# Substitutions in a nanobody against a Streptomyces WGR domain-containing protein

A phenylalanine on a target helix stood out at this site, surrounded by hydrophobic side chains from all three binding loops (CDRs) of the starting nanobody. The target was a WGR domain-containing protein from Streptomyces.

Target sequence: MKLLVEIEGQTHPLNRVFWVRYAPSGCAVGSLMGEHAASPEQAHKEFTSRQRDRERELRQGYRHELVTKEQWQTTVRPCFTGNCEHAAAA

Starting binder: QWQLVESGGGLVQAGGSLRLSCTASGFTIIPNVMGWYRQTAGNEREWVAFILINGMTDYADSVKGRFTISRDNAKNTVYLQMNSLKPEDTAVYYCAAMDNTTGRPSWGQGTPVTVSS

Folding the sequences together gives this model.
Amino acid sequence: MKLLVEIEGQTHPLNRVFWVRYAPSGCAVGSLMGEHAASPEQAHKEFTSRQRDRERELRQGYRHELVTKEQWQTTVRPCFTGNCEHAAAA
Amino acid sequence: QWQLVESGGGLVQAGGSLRLSCTASGFTIIPNVMGWYRQTAGNEREWVAFILINGMTDYADSVKGRFTISRDNAKNTVYLQMNSLKPEDTAVYYCAAMDNTTGRPSWGQGTPVTVSS
Repeated sequence: MKLLVEIEGQTHPLNRVFWVRYAPSGCAVGSLMGEHAASPEQAHKEFTSRQRDRERELRQGYRHELVTKEQWQTTVRPCFTGNCEHAAAA
Repeated sequence: QWQLVESGGGLVQAGGSLRLSCTASGFTIIPNVMGWYRQTAGNEREWVAFILINGMTDYADSVKGRFTISRDNAKNTVYLQMNSLKPEDTAVYYCAAMDNTTGRPSWGQGTPVTVSS
């Protein structure tokens, strides 16, 4: 059974998309395969296991979002290679 | 804060192979993103490869097909297998671990690699 998600008005199976963890600066700081979580909350748990820490991170502006492979290659990968404009990725 | 210890560098003839290791210690949480960079004198560090905790990898075009990054999460160790080495691969190789919260890298001290003609 394939779970489906909508990204920018198009439907994608979860096994063809990526979860991305974004710091408040906008910098990507982690990623998972789409099928490893069914929701932003579950994806957040994969990075941060304690609920109090997750609640604090949400208040600080951390986000967990699905992106397509193309979006990953163009907007996420640069953060992992040190080629993004985020501060330090500070 | 991770402490990173690199090893495995040295002198090798062109066409040869080396395997670099990097062990992270000081924390129980394994970094989601680890990678290798390299630097020659007078130049900025150049990204070589990264690996995510789930095994997803990518490489700079200049090393694709010749270098393989891998990790052993039980040992908190990342490897760089470097095959078909060229003199252009001569550099100091640095291991990096990206902070899971800030994205700021922690760096090792570097391990020099020299590839002779």

Every structure and outcome here reflects a prediction model's view of the interface, not a laboratory measurement. Numbering runs sequentially along each chain, without an antibody scheme. All substitutions were made in the template, meaning the best binder so far.

## Design 1: Glu52 and Met103

Glutamate in place of Leu52, with methionine in place of Gly103, was expected to lower affinity sharply. In CDR2, Leu52 had rested against target Ser31 and that phenylalanine, Phe80, while Gly103 in CDR3 had grazed target Val29. No reliable binding arrangement emerged. Burying a charge beside an aromatic ring may have been costly.

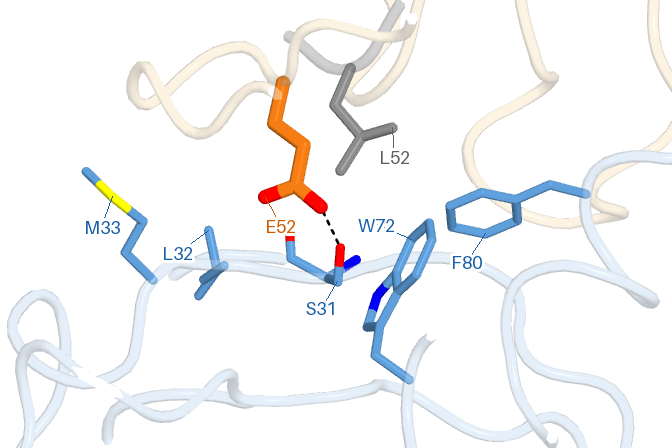
Glutamate (orange) in place of Leu52 (gray), with target residues including Ser31 and Phe80 (blue). Only one of the repeated predictions is pictured each time, with dashes for its possible hydrogen bonds; the discussion ignores those that don't recur across predictions.

## Design 2: Trp50 and Ile101

Carrying tryptophan in place of Phe50 and isoleucine in place of Thr101, the binder was predicted to attach far less firmly. Phe50 in CDR2 had nestled among target Trp72, Arg77, Phe80 and Thr81, and Thr101 in CDR3 had met target Tyr62. The variant could not be placed confidently, perhaps because the larger ring overfilled its niche.

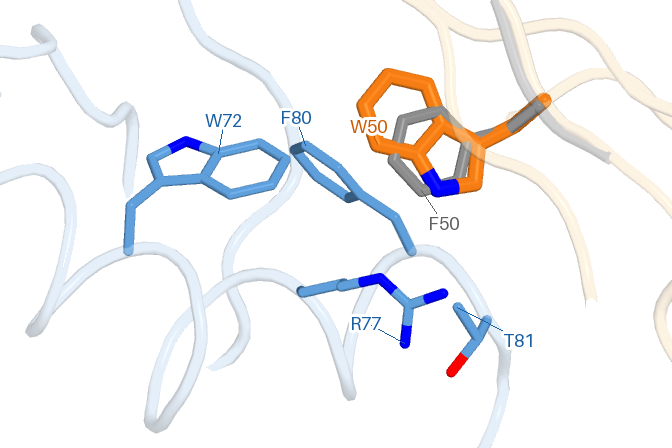
Tryptophan in place of Phe50, overlaid on the template's pose, with target Trp72, Arg77, Phe80 and Thr81.

## Design 3: Arg58 and Ile59

The variant with arginine in place of Asp58 and isoleucine in place of Tyr59 was modelled as a severely compromised binder. In CDR2, Asp58 had formed a salt bridge with target Arg77, which Tyr59 only brushed. The complex became uncertain, plausibly because reversing the charge turned attraction into repulsion.

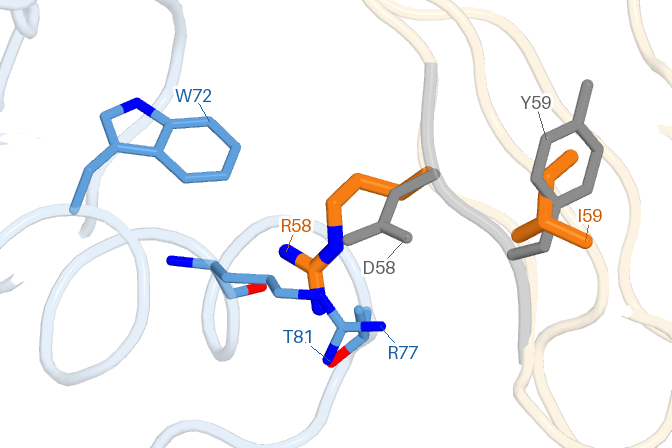
Arginine and isoleucine in place of Asp58 and Tyr59, overlaid on the template's pose, with target Trp72, Arg77 and Thr81.

## Design 4: Leu54 and Phe58

Leucine in place of Asn54, with phenylalanine in place of Asp58, greatly worsened predicted binding. Asn54 in CDR2 had leaned on target His36. The new contacts were unresolved, but a neutral ring could not have maintained the salt bridge to target Arg77.

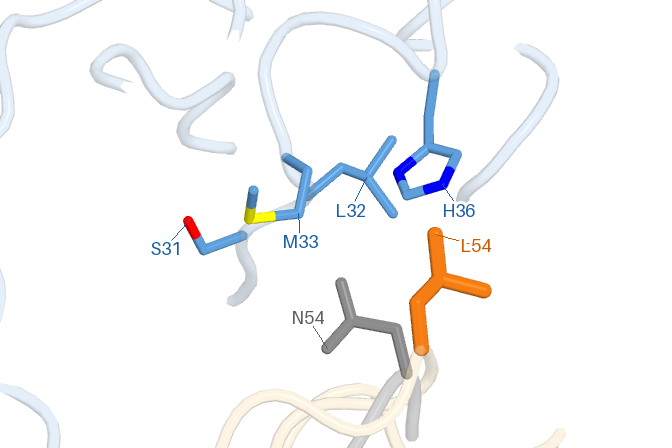
Leucine in place of Asn54, with target Leu32 and His36.

## Design 5: Leu33 and Glu103

Relative to the template, leucine in place of Val33 with glutamate in place of Gly103 was predicted to bind worse. Val33 in CDR1 had touched target Phe80, and Gly103 had lain near target Val29. Both substitutions added bulk, so crowding was possible, though no trustworthy structure showed it.

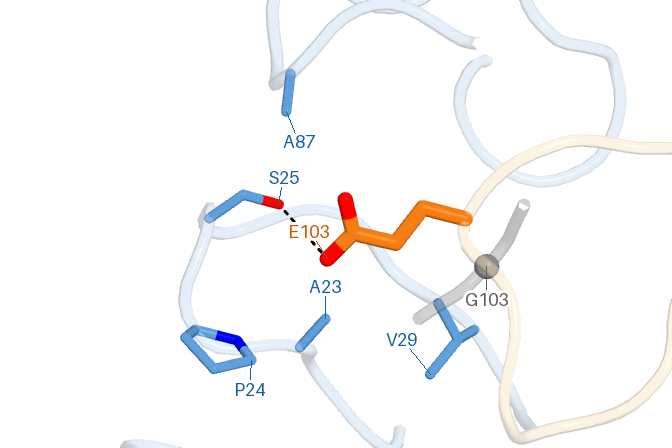
Glutamate in place of Gly103, with target Ala23, Val29 and Ala87.

## Design 6: His32 and Tyr58

Histidine in place of Asn32, with tyrosine in place of Asp58, greatly weakened the computed interaction. Asn32 in CDR1 had hydrogen-bonded to the backbone of target Ser31 and contacted target Phe47. The binder found no convincing position, possibly because the acid facing target Arg77 was gone again.

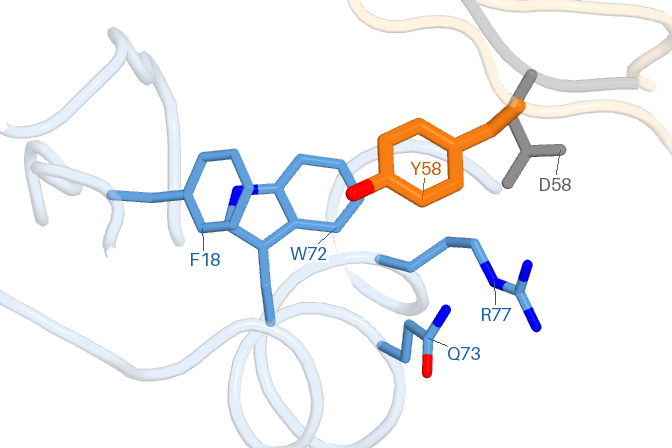
Tyrosine in place of Asp58, with target Trp72, Gln73 and Arg77.

## Design 7: Ser101 and Ile104

Serine in place of Thr101, with isoleucine in place of Arg104, was expected to raise affinity greatly. Ser101 kept threonine's backbone hydrogen bond to target Tyr62 but gave up its packing there. Also in CDR3, Arg104 had skimmed target Ala88, whereas Ile104 made no lasting contact.

The new contacts appeared in CDR2, where Ile53 met target Phe47 and Asn54 met target Leu32. Trimming a side chain or removing a charge may have let the nanobody settle differently, although neither substitution was tested alone. This design became the template.

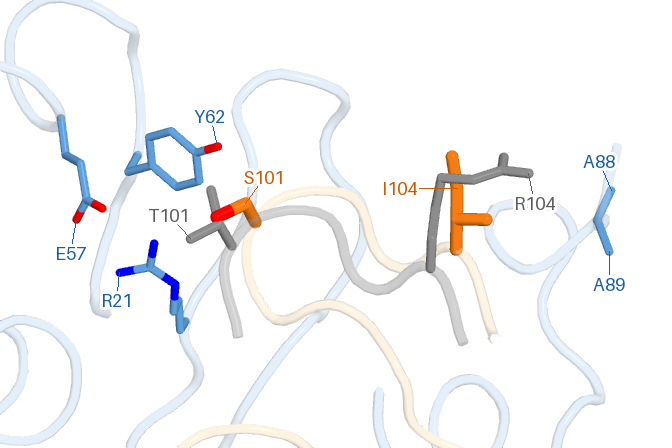
Serine and isoleucine in place of Thr101 and Arg104, with target Arg21, Tyr62 and Ala88.

## Design 8: Val31 and Val56

Carrying valine in place of both Pro31 and Met56, the binder was predicted to attach much less firmly. Pro31 in CDR1 had rested on target Phe47, a contact that valine lost. Met56 in CDR2 had reached target Phe18 and Trp72, while the shorter Val56 met target Met33 instead. Losing contact with these aromatic rings probably mattered.

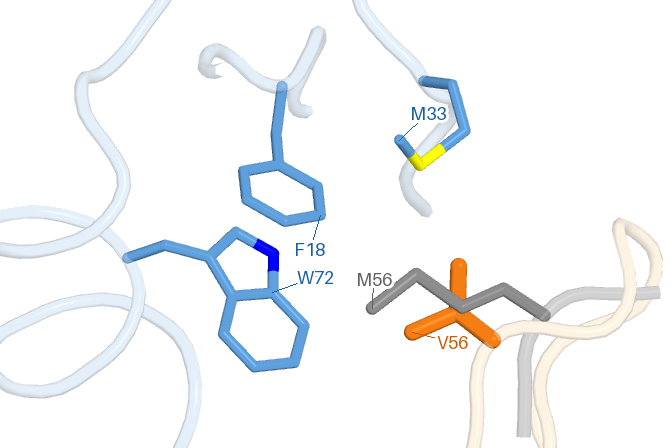
Valine in place of Met56, with target Phe18, Met33 and Trp72.

## Design 9: Tyr29 and Met105

The variant with tyrosine in place of Ile29 and methionine in place of Pro105 was modelled as a much poorer binder. Neither position, in CDR1 and CDR3 respectively, engaged the target steadily before or after, so direct contacts did not explain this. Elsewhere, binder Asn32 gained a hydrogen bond to target Ser31, but CDR2 lost packing against target Leu32 and Phe47.

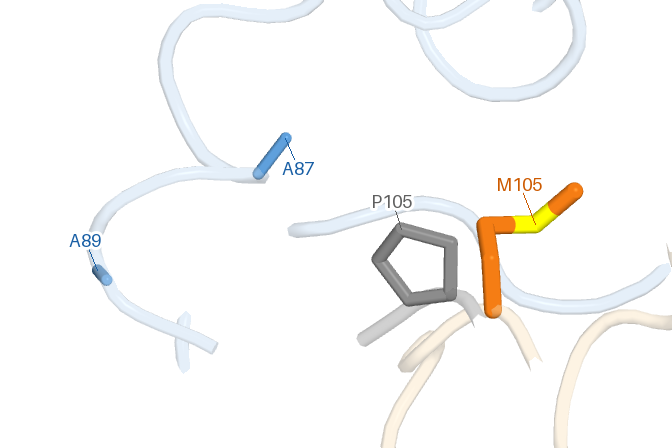
Methionine in place of Pro105, with target Ala87 and Ala89.

## Design 10: Glu58 and Ala101

Glutamate in place of Asp58, with alanine in place of Ser101, made predicted binding far worse. Glu58 kept the salt bridge to target Arg77 and added packing there and on target Trp72. Ala101 kept the backbone bond to target Tyr62. However, CDR2 again lost its hold on target Leu32 and Phe47 as binder Asn32 gained contacts. The longer acid or the missing hydroxyl may have shifted the fit.

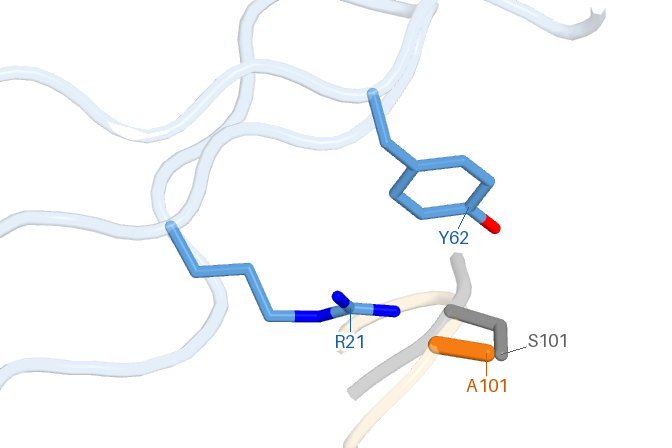
Alanine in place of Ser101, with target Arg21 and Tyr62.

## Design 11: Gly99 and Ala103

Relative to the template, glycine in place of Asp99 with alanine in place of Gly103 was predicted to bind far worse. Both original residues had made only glancing contacts around target Val29, which explained little. The variant lacked a dependable orientation, perhaps because relocating a flexible glycine reshaped CDR3.

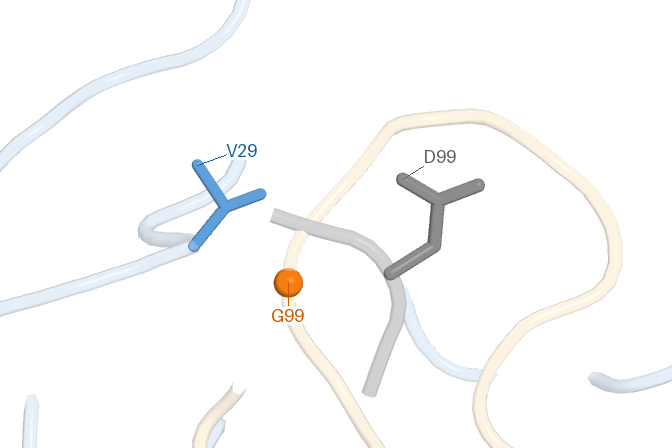
Glycine in place of Asp99, overlaid on the template's pose, with target Val29.

## Design 12: Tyr52 and Asp100

Tyrosine in place of Leu52, with aspartate in place of Asn100, severely weakened the computed interaction. Asn100 in CDR3 had made a backbone hydrogen bond to target Arg21. An acid might have suited that arginine, yet no credible complex formed. Tyrosine may have been too large for leucine's space by target Ser31 and Phe80.

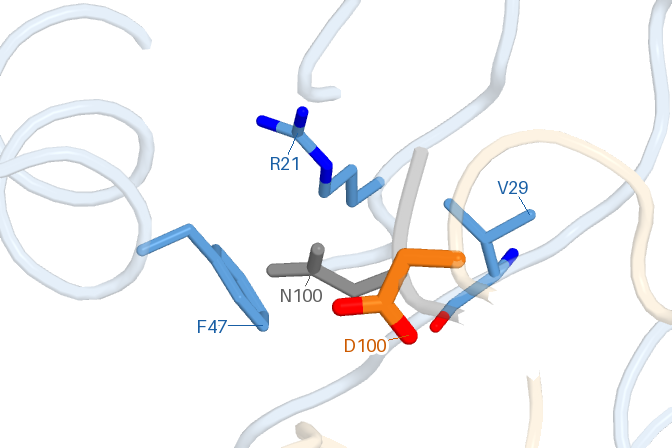
Aspartate in place of Asn100, overlaid on the template's pose, with target Arg21, Val29 and Phe47.

## Design 13: Met53 and Glu105

Methionine in place of Ile53, with glutamate in place of Pro105, was expected to lower affinity. Ile53 had fitted against target Leu32 and Phe47, but Met53 held neither. Glu105 merely brushed target Phe80. A branched side chain at position 53 may have filled its spot better than a flexible one.

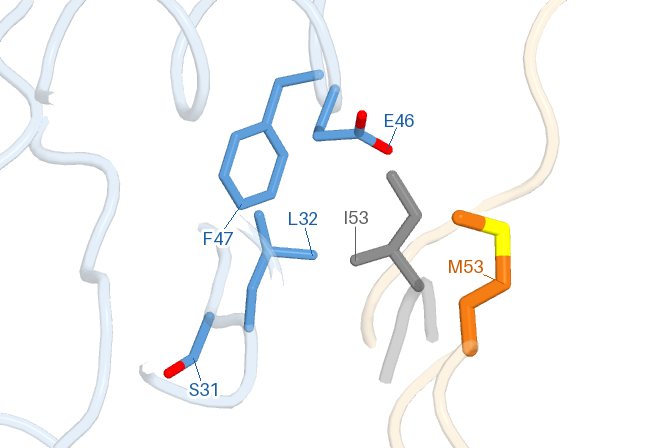
Methionine in place of Ile53, with target Leu32 and Phe47.

## Design 14: Gln52 and Trp100

Carrying glutamine in place of Leu52 and tryptophan in place of Asn100, the binder was predicted to attach far less firmly. Its placement was too uncertain to assign contacts. A polar amide by target Phe80, or a bulky ring by target Arg21, could have been responsible.

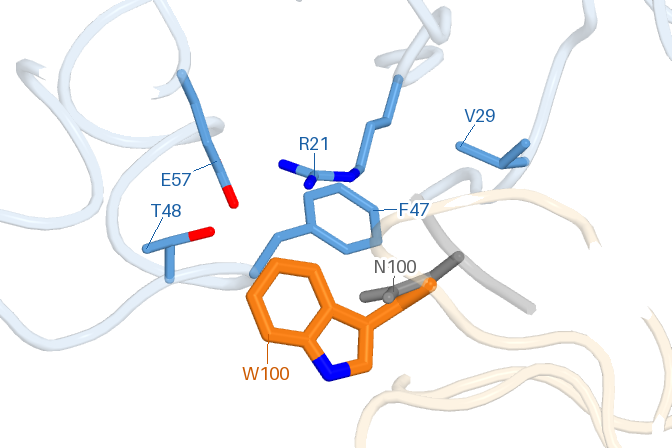
Tryptophan in place of Asn100, with target Arg21, Val29 and Phe47.

## Design 15: His54 and Met105

The variant with histidine in place of Asn54 and methionine in place of Pro105 was modelled as an improved binder. His54 preserved the packing against target Leu32 and His36, while its hydrogen bond moved from His36 to target Glu46. Binder Met56 also gained contact with target Met33.

Histidine offers both a flat surface and a donor suited to a carboxylate. It seemed the likelier contributor, since Met105 had no persistent contact, but the effects were not separated. Both substitutions joined the template.

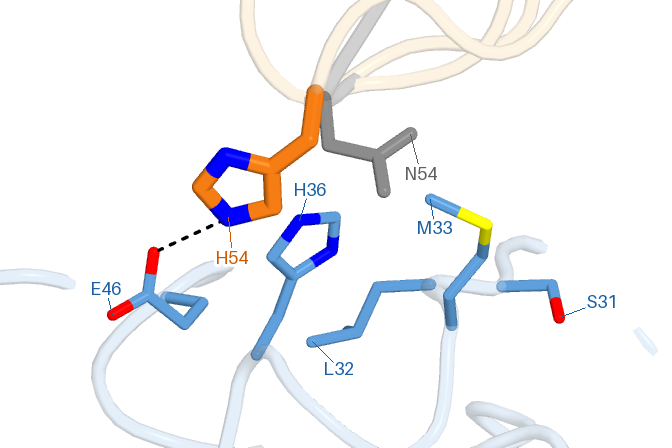
Histidine in place of Asn54, with target Leu32, His36 and Glu46.

## Design 16: Phe53 and Phe99

Phenylalanine in place of both Ile53 and Asp99 worsened predicted binding. Phe53 retained contact with target Leu32, Glu46 and Phe47, and position 99 still only grazed target Val29. However, binder Leu52 parted from target Ser31, and binder Met56 from target Met33, suggesting that the extra bulk displaced CDR2.

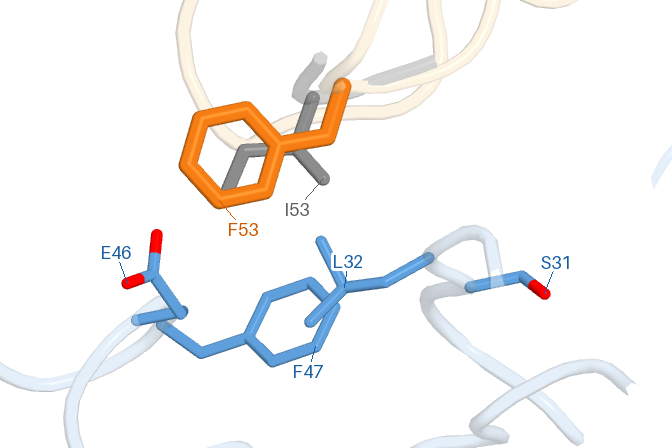
Phenylalanine in place of Ile53, with target Leu32, Glu46 and Phe47.

## Design 17: Ala52 and Leu54

Relative to the template, alanine in place of Leu52 with leucine in place of His54 was predicted to bind far worse. Ala52 lost target Phe80 and scarcely reached Ser31. Leu54 kept target His36 but lost Leu32 and the hydrogen bond to Glu46. Binder Tyr37 also lost its bond to the backbone of target Gly82, so the loosening apparently spread.

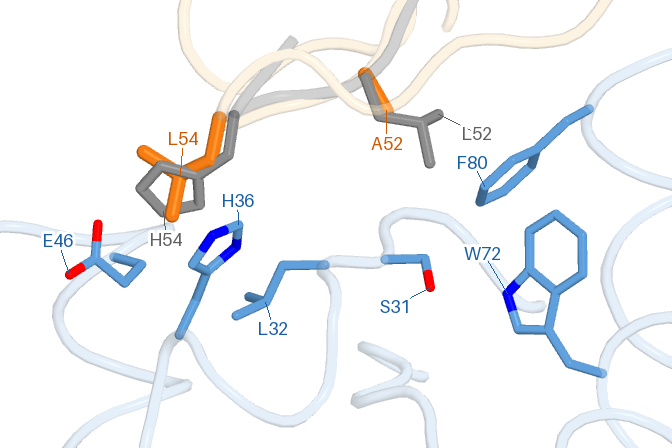
Alanine and leucine in place of Leu52 and His54, with target Ser31, His36, Glu46 and Phe80.

## What the predictions favored

Design 15 was the best overall, carrying His54, Ser101, Ile104 and Met105. It had a confidently modelled interface and was predicted to bind far better than the starting nanobody.

Final binder: QWQLVESGGGLVQAGGSLRLSCTASGFTIIPNVMGWYRQTAGNEREWVAFILIHGMTDYADSVKGRFTISRDNAKNTVYLQMNSLKPEDTAVYYCAAMDNSTGIMSWGQGTPVTVSS

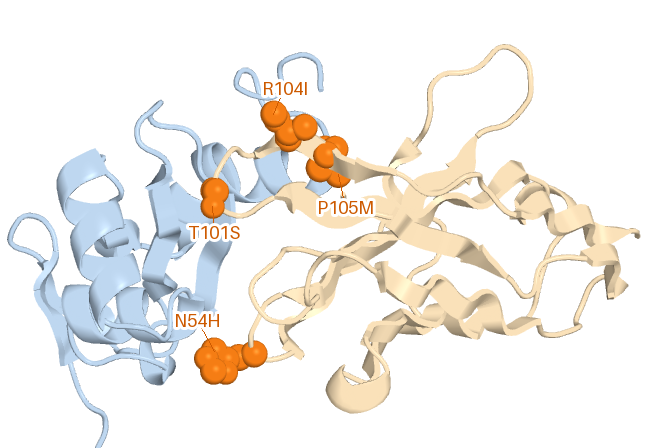
The final complex, with the target pale blue, the binder pale orange and the substituted side chains as orange spheres.

The predictions favored hydrophobic cover for the target's helical patch. Binder Val33, Phe50, Leu52 and Met98 surrounded target Phe80, while framework Tyr37 and Trp47 met target Thr81. Binder Pro31 and the branched Ile53 covered target Phe47, and the long Met56 reached target Phe18, Met33 and Trp72.

The preferred polar partners were a short acid at binder position 58 for target Arg77 and histidine at 54 for target Glu46. Binder Asn100 and Ser101 supplied backbone hydrogen bonds to target Arg21 and Tyr62.

Because substitutions came in pairs, individual preferences remained inferences. The predictions disfavored designs that replaced Asp58, made Leu52 polar, aromatic or tiny, enlarged Phe50 or Gly103, shortened Met56, or exchanged Ile53 for a more flexible or bulkier residue.